Interviewer: The target is a DUF507 domain-containing protein from the Nitrospinae/Tectomicrobia group: MRIQKELIDRIAKKTVRSLIENNFIIWDDRPEKLEAIIHEIITEDLMVEDRLNEEVKMLLESRTKDYERDMMDYGRVFQMVKSKLVRERGLIL

The starting nanobody, numbered sequentially along its chain, is: QVKLQESGGGLVQPGGSLRLSCASSVPLSSLLIIGWYRQAPGKQRELVAGIIVEVYIEYADSVKGRFTISRDDAKNTVFLQMNSLTTEDTAVYYCNALTVRRYGTEDYWGQGTQVTVSS

Predicted starting complex, target first:
Amino acid sequence: MRIQKELIDRIAKKTVRSLIENNFIIWDDRPEKLEAIIHEIITEDLMVEDRLNEEVKMLLESRTKDYERDMMDYGRVFQMVKSKLVRERGLIL
Amino acid sequence: QVKLQESGGGLVQPGGSLRLSCASSVPLSSLLIIGWYRQAPGKQRELVAGIIVEVYIEYADSVKGRFTISRDDAKNTVFLQMNSLTTEDTAVYYCNALTVRRYGTEDYWGQGTQVTVSS
């Protein structure tokens, strides 16, 4: 994960405070429940790239031979596959 | 949906050559991977040759130096030139394309074309 869990917690807490203090939302429950929801949203958004990288890795491992992958060619092909998935799915990374 | 149509199979003597064609209903640039598999009777389907992201070409070890994959982007067609054929190359040859989906990928297959190498 690109950002440590502690930073995500701080962002979630700050976001909840800002939303409530500026009257953007009315939250009628413990603020920790909203913080957990926001924490999960941020975590899932950041994990999109990690999941994408794993998908590309698995796809290439299934479609190429281990002993024919060299460092330069593999890296270039990896980025081209990743870029195509990003474009076709409309992802923001 | 991607539709793939193979052609060019047939009967050929050992040492002969054949050229397979696979016409795609979509531009080849829209495909993540396009290539050829084959399946001999009683055997599992195996990769013969593939083009990944238009630039990286993979061949099965058993066909390297004898088979060449190529493409004509203007005709949305991929070719497999098969030279120095042996009886071990006898199989149904399938065109395969891989596309991107929102979640995962999807394979498309042609109906196959029979290649028979026999004296």

All structures and binding effects here are computed, not measured.

Weaker or stronger: the binder with G104P, in CDR3?

Designer: Weaker, by prediction. The binder's G104 makes a backbone hydrogen bond to the target's R89, and with proline no reliable binding pose emerges. Proline restricts the backbone and lacks an amide hydrogen, either of which could disturb that pairing.

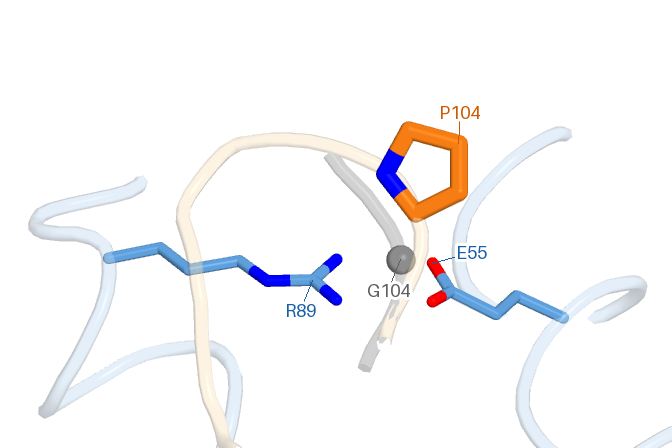
G104P near target E55 and R89, with the old side chain in gray, the new one in orange and target residues in blue. These views use one predicted model apiece and draw its polar contacts as dashes; the text follows the consensus of the predictions, so the two can differ.

Interviewer: Do V100P and R102L, both in CDR3, improve binding?

Designer: Yes, they are predicted to. P100 keeps only target E88 of valine's partners, L85, E88 and R89. L102 retains the backbone bond to R89 and now also rests against it. Elsewhere, binder L31 gains a backbone bond to target K84, though Y59 loses one to K65. Proline may steady the loop, and leucine removes a positive charge beside R89, but their contributions can't be separated. This variant becomes the parent sequence.

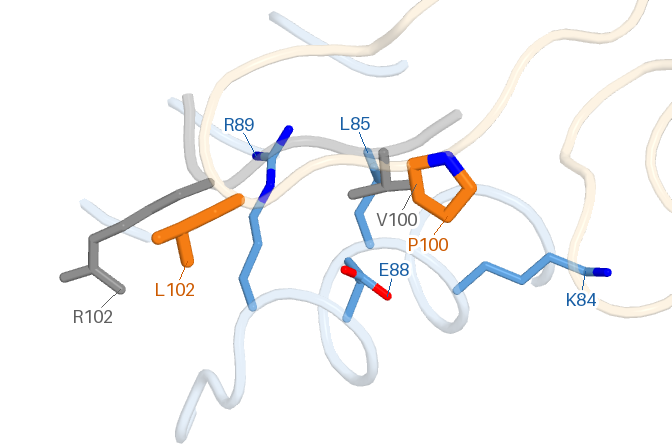
V100P and R102L with target K84, L85, E88 and R89.

Interviewer: With L31W in CDR1 and L102N, G104A and T105Y in CDR3, would you call the binder stronger or weaker?

Designer: Much weaker in the model, with no dependable pose. In the parent sequence, L31 bonds through its backbone to target K84, and L102 and G104 do so to R89, while T105 only grazes L59 and L85. Two new aromatic rings could crowd the interface, but any of the four mutations might be responsible.

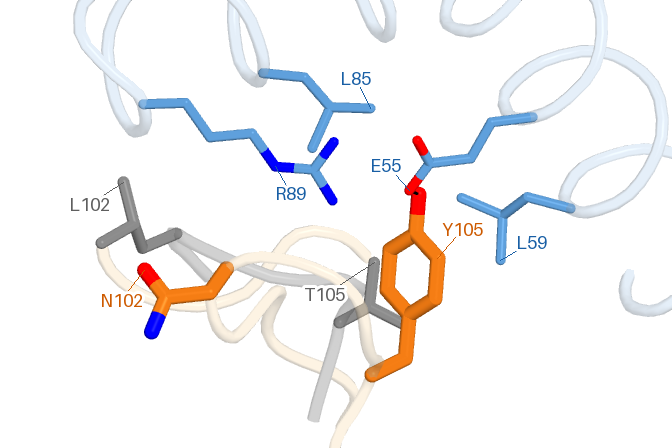
T105Y and L102N with target E55, L59, L85 and R89.

Interviewer: True or false: L31Y, V55Y, P100D and R101D together weaken binding.

Designer: True, the predicted loss is large, and the pose is uncertain. The binder's V55, in CDR2, normally lies against target R76 and M80, where tyrosine may be too big. P100 sits on target E88, so aspartates at 100 and 101 could be repelled. Neither explanation is tested alone.

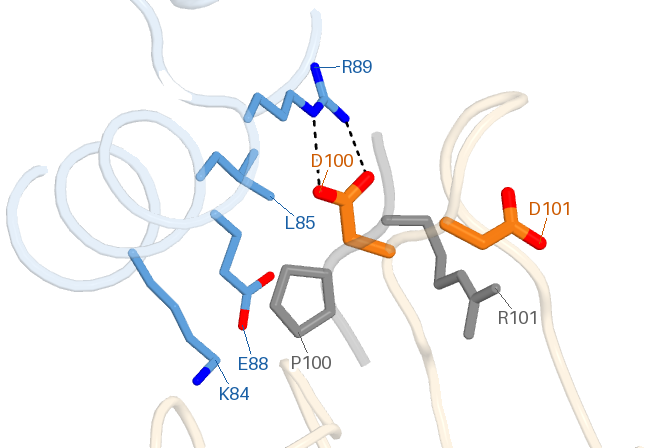
P100D and R101D with target K84, L85, E88 and R89.

Interviewer: Weaker or stronger: L98Q with P100I, in CDR3?

Designer: Predicted to be weaker. L98 nestles against target L59 and R63, which the polar glutamine hardly reaches. I100 touches more than proline does, spanning K84, L85, E88 and R89, but the binder's CDR1 loses contacts with V81 and K84. A better-connected residue in one place need not mean a better interface overall.

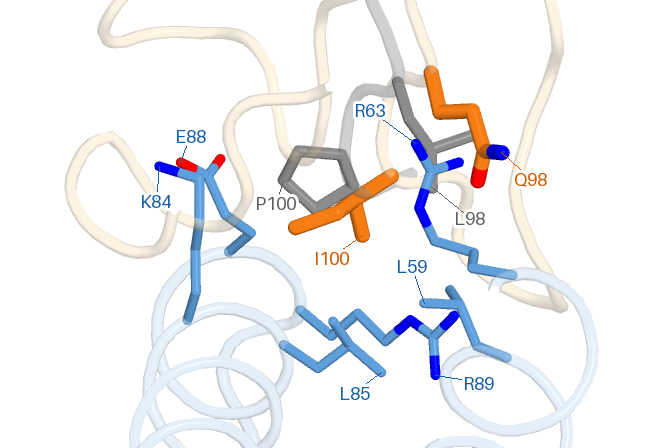
P100I and L98Q with target L59, R63, K84, L85, E88 and R89.

Interviewer: Do I52L, R101M, G104A and T105R improve binding?

Designer: No, computed binding is far worse, and the binder has no trustworthy placement. I52, in CDR2, only brushes target L60, T64, V77 and V81, while R101 and G104 make backbone bonds to R89. Arginine at 105 might repel R89, or alanine might strain the loop. G104A has now appeared in two much weaker variants, but never by itself.

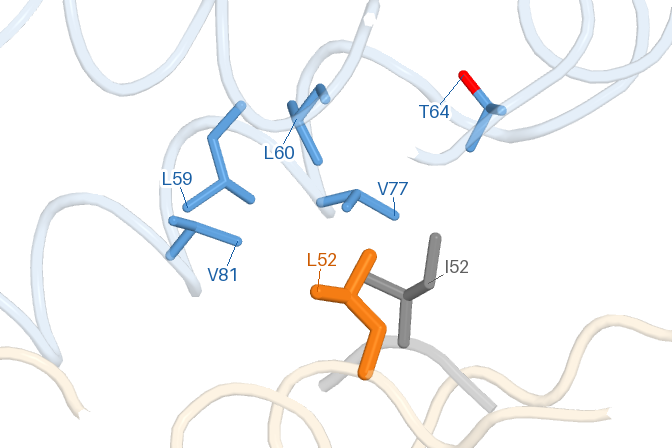
I52L with target L59, L60, T64, V77 and V81.

Interviewer: If S29P and L31K are made in CDR1, is the result stronger or weaker?

Designer: Far weaker, the prediction says, with no settled pose. Both original residues hydrogen-bond through their backbones to target K84. Proline could reshape that stretch, and lysine brings a positive charge near another, so either might dislodge the loop.

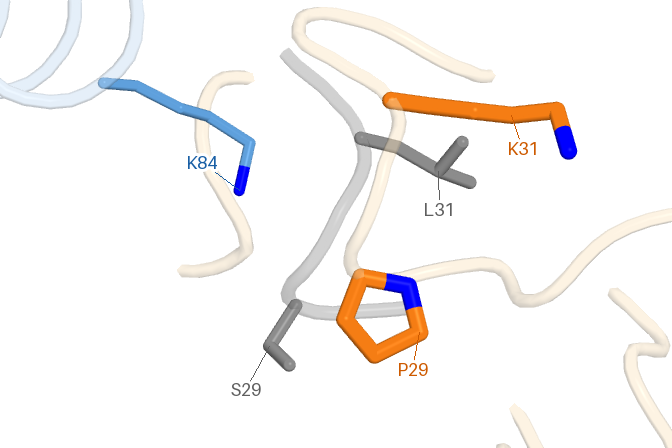
S29P and L31K with target K84.

Interviewer: True or false: L31E with P100R makes a weaker binder.

Designer: True, and by a wide predicted margin. On paper, glutamate could pair with target K84 and arginine with target E88, yet no convincing pose forms. The parent sequence uses a backbone bond at 31 and a compact ring at 100, and long charged side chains may not preserve that arrangement.

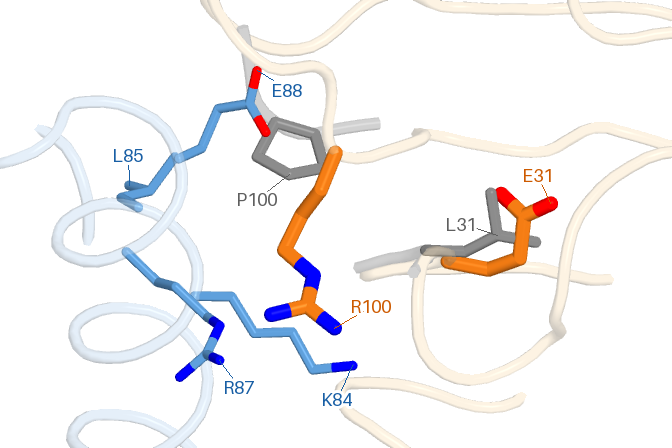
P100R and L31E, laid onto the earlier design's pose, with target K84, L85, R87 and E88.

Interviewer: Weaker or stronger: L32W with P100K?

Designer: Much weaker as modelled, and the pose is unresolved. The binder's L32, in CDR1, fits against target V81 and K84, where tryptophan may be too bulky. Lysine also replaces the proline beside E88. Every charged residue tried at 100 has come in a much weaker variant, though always alongside other mutations.

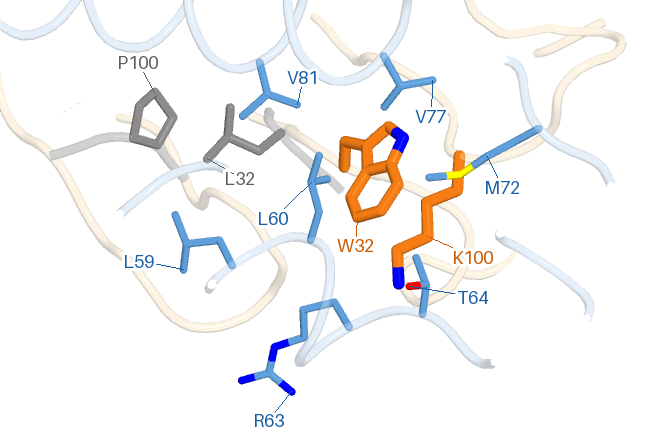
L32W and P100K with target L59, L60, R63, T64, M72, V77 and V81.

Interviewer: Does R101K alone improve binding?

Designer: No, it's predicted to be roughly neutral. Lysine keeps the positive charge and the backbone bond to target R89, which suggests arginine's particular side chain isn't needed. The parent sequence stays as it is.

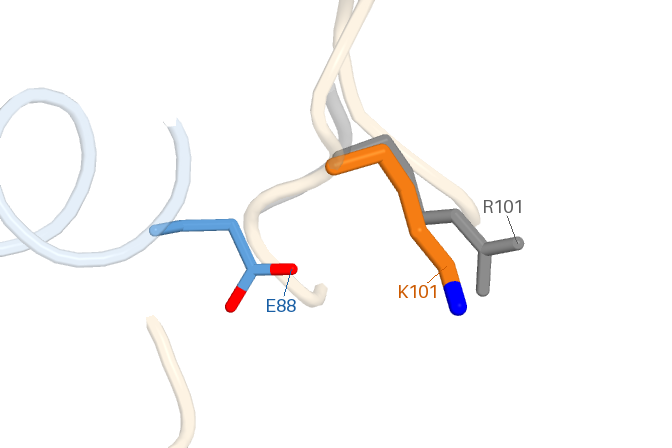
R101K with target E88.

Interviewer: Would you call the binder with E58L, in CDR2, stronger or weaker?

Designer: Stronger, according to the prediction. Glutamate touches target T64 and hydrogen-bonds to the backbone of K65. Leucine gives up that bond but lies against both T64 and E68. Nearby, binder Y56 shifts from V77 to M72 and bonds to the backbone of E68, while framework D61 bonds to target Y67. An uncharged side chain probably settles more easily beside the acidic E68. E58L joins the parent sequence.

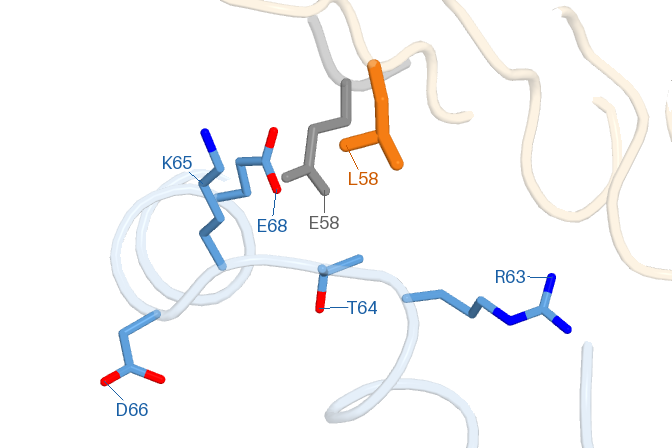
E58L with target R63, T64, K65, D66 and E68.

Interviewer: True or false: L32I, Y56F, T99V and R101K together weaken binding.

Designer: False, the modelled binding gets stronger. I32 keeps target V81 and K84 and adds L59 and L85, covering more of a hydrophobic patch. F56 loses the hydroxyl and the bond to E68's backbone, but lies against E68 and M72. Position 99 has no lasting target contact either way, and K101 keeps its backbone bond. Isoleucine's fit is a plausible cause, though it isn't isolated. All four carry forward.

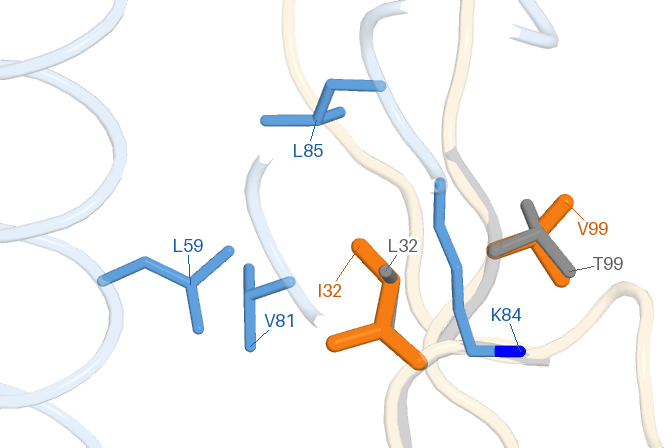
L32I and T99V with target L59, V81, K84 and L85.

Interviewer: Weaker or stronger: I52M with L98K?

Designer: Far weaker in the prediction. M52 makes firmer contact with target L60 and V77 than isoleucine does. K98 still touches L59, but puts a positive charge close to target R63, and binder I32 loses L59 and K84. Repulsion may contribute. Together with the glutamine variant, this hints that 98 should stay hydrophobic, although both carry a second mutation.

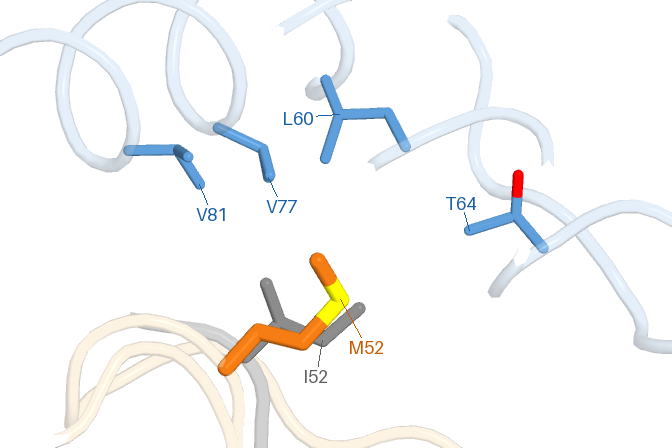
I52M with target L60, T64, V77 and V81.

Interviewer: Does I32T improve binding?

Designer: No, it makes predicted binding much worse. Of isoleucine's target partners, L59, V81, K84 and L85, threonine keeps only V81. It is branched like isoleucine, but smaller and polar, so it probably leaves that hydrophobic patch poorly covered. Here the loss traces to a single mutation.

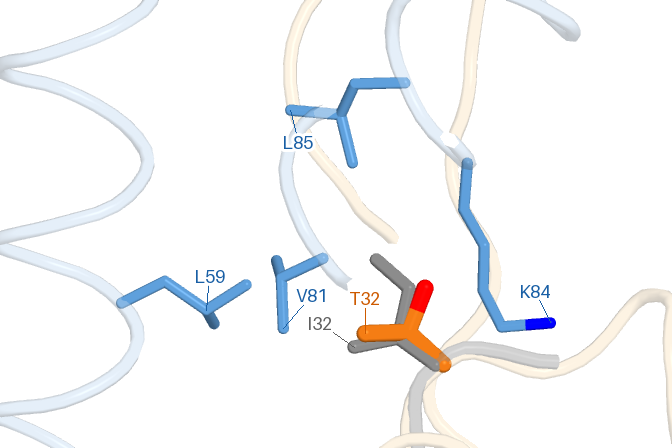
I32T with target L59, V81, K84 and L85.

Interviewer: If L102F is made, is the binder stronger or weaker?

Designer: Neither; it is predicted to be comparable. Phenylalanine keeps both the backbone bond and the side-chain contact with target R89. An aromatic ring can stack on arginine, but shows no advantage here, so leucine stays.

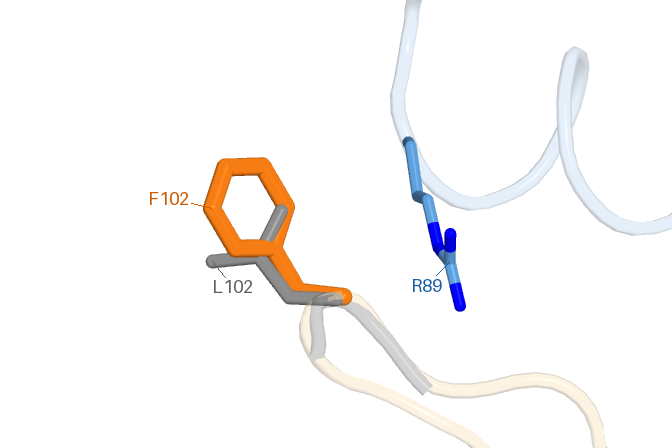
L102F with target R89.

Interviewer: True or false: L102Y weakens binding.

Designer: False, computed binding hardly shifts. Tyrosine makes the same contacts with target R89, and its hydroxyl finds no new partner. The position seems to accept several large uncharged side chains. The parent sequence is unchanged.

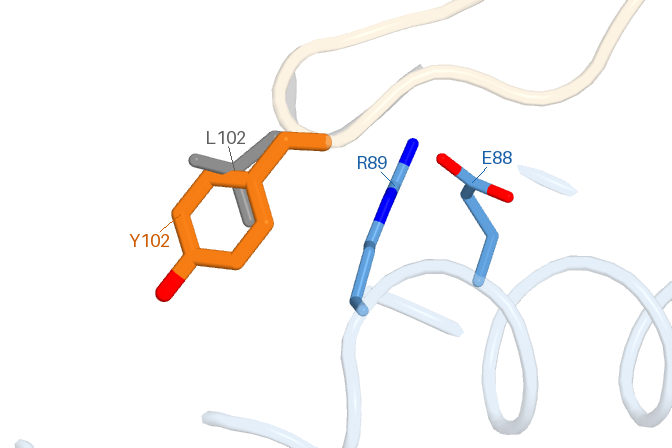
L102Y with target E88 and R89.

Interviewer: Weaker or stronger: E54Q in CDR2 with G104D?

Designer: Weaker, as predicted. The binder's E54 forms a salt bridge with target K84, whereas neutral glutamine holds no stable contact, and binder I32 also loses K84. D104 keeps the backbone bond to R89. The missing salt bridge is the most visible explanation, but a cost from replacing glycine can't be excluded.

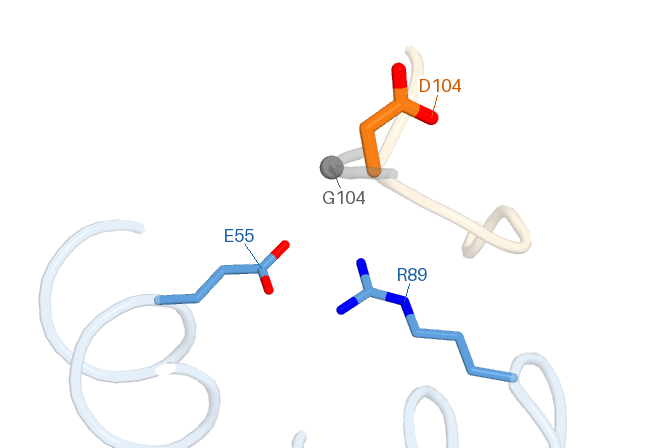
G104D with target E55 and R89.

Interviewer: Which design comes out best overall?

Designer: The one carrying L32I, Y56F, E58L, T99V, V100P, R101K and R102L. Its predicted binding is far better than the starting design's, and its interface is modelled with confidence: QVKLQESGGGLVQPGGSLRLSCASSVPLSSLIIIGWYRQAPGKQRELVAGIIVEVFILYADSVKGRFTISRDDAKNTVFLQMNSLTTEDTAVYYCNALVPKLYGTEDYWGQGTQVTVSS

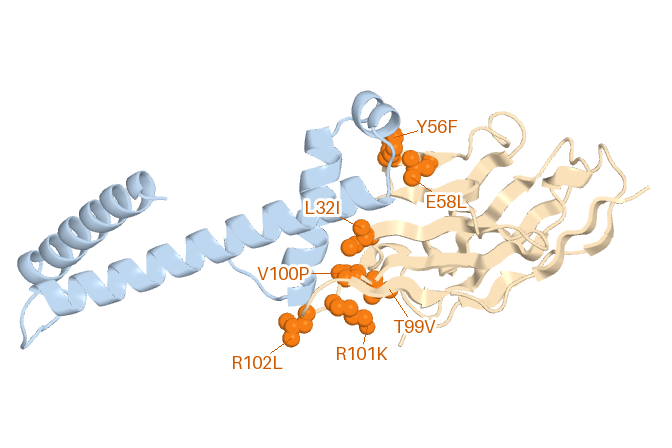
The whole final complex, with the target in pale blue, the binder in pale orange and side chains that differ from the start as orange spheres.

Interviewer: What does this target want from a binder?

Designer: The predictions favor medium-sized hydrophobic side chains against its helices. The clearest case is isoleucine at binder position 32, covering target L59, V81, K84 and L85. Binder L98 sits on L59 and R63, and V53 and V55 cover the stretch around M80. Near target T64, E68 and M72, leucine is preferred to glutamate at 58, with an aromatic ring at 56.

Polar contacts surround that core. Target K84 takes backbone bonds from binder 29 and 31 and a salt bridge from E54, while target R63 pairs with binder D107. Target R89 bonds to the backbone at 101, 102 and 104. There, the predictions favor keeping glycine at 104 and accept arginine or lysine at 101, and leucine, phenylalanine or tyrosine at 102, with proline at 100 beside target E88.

They argue against threonine at 32 and proline at 104. More tentatively, since these mutations come in combinations, avoid bulky or charged replacements at 31, tryptophan at 32, polar or charged residues at 98, charge at 100, and losing the acid at 54.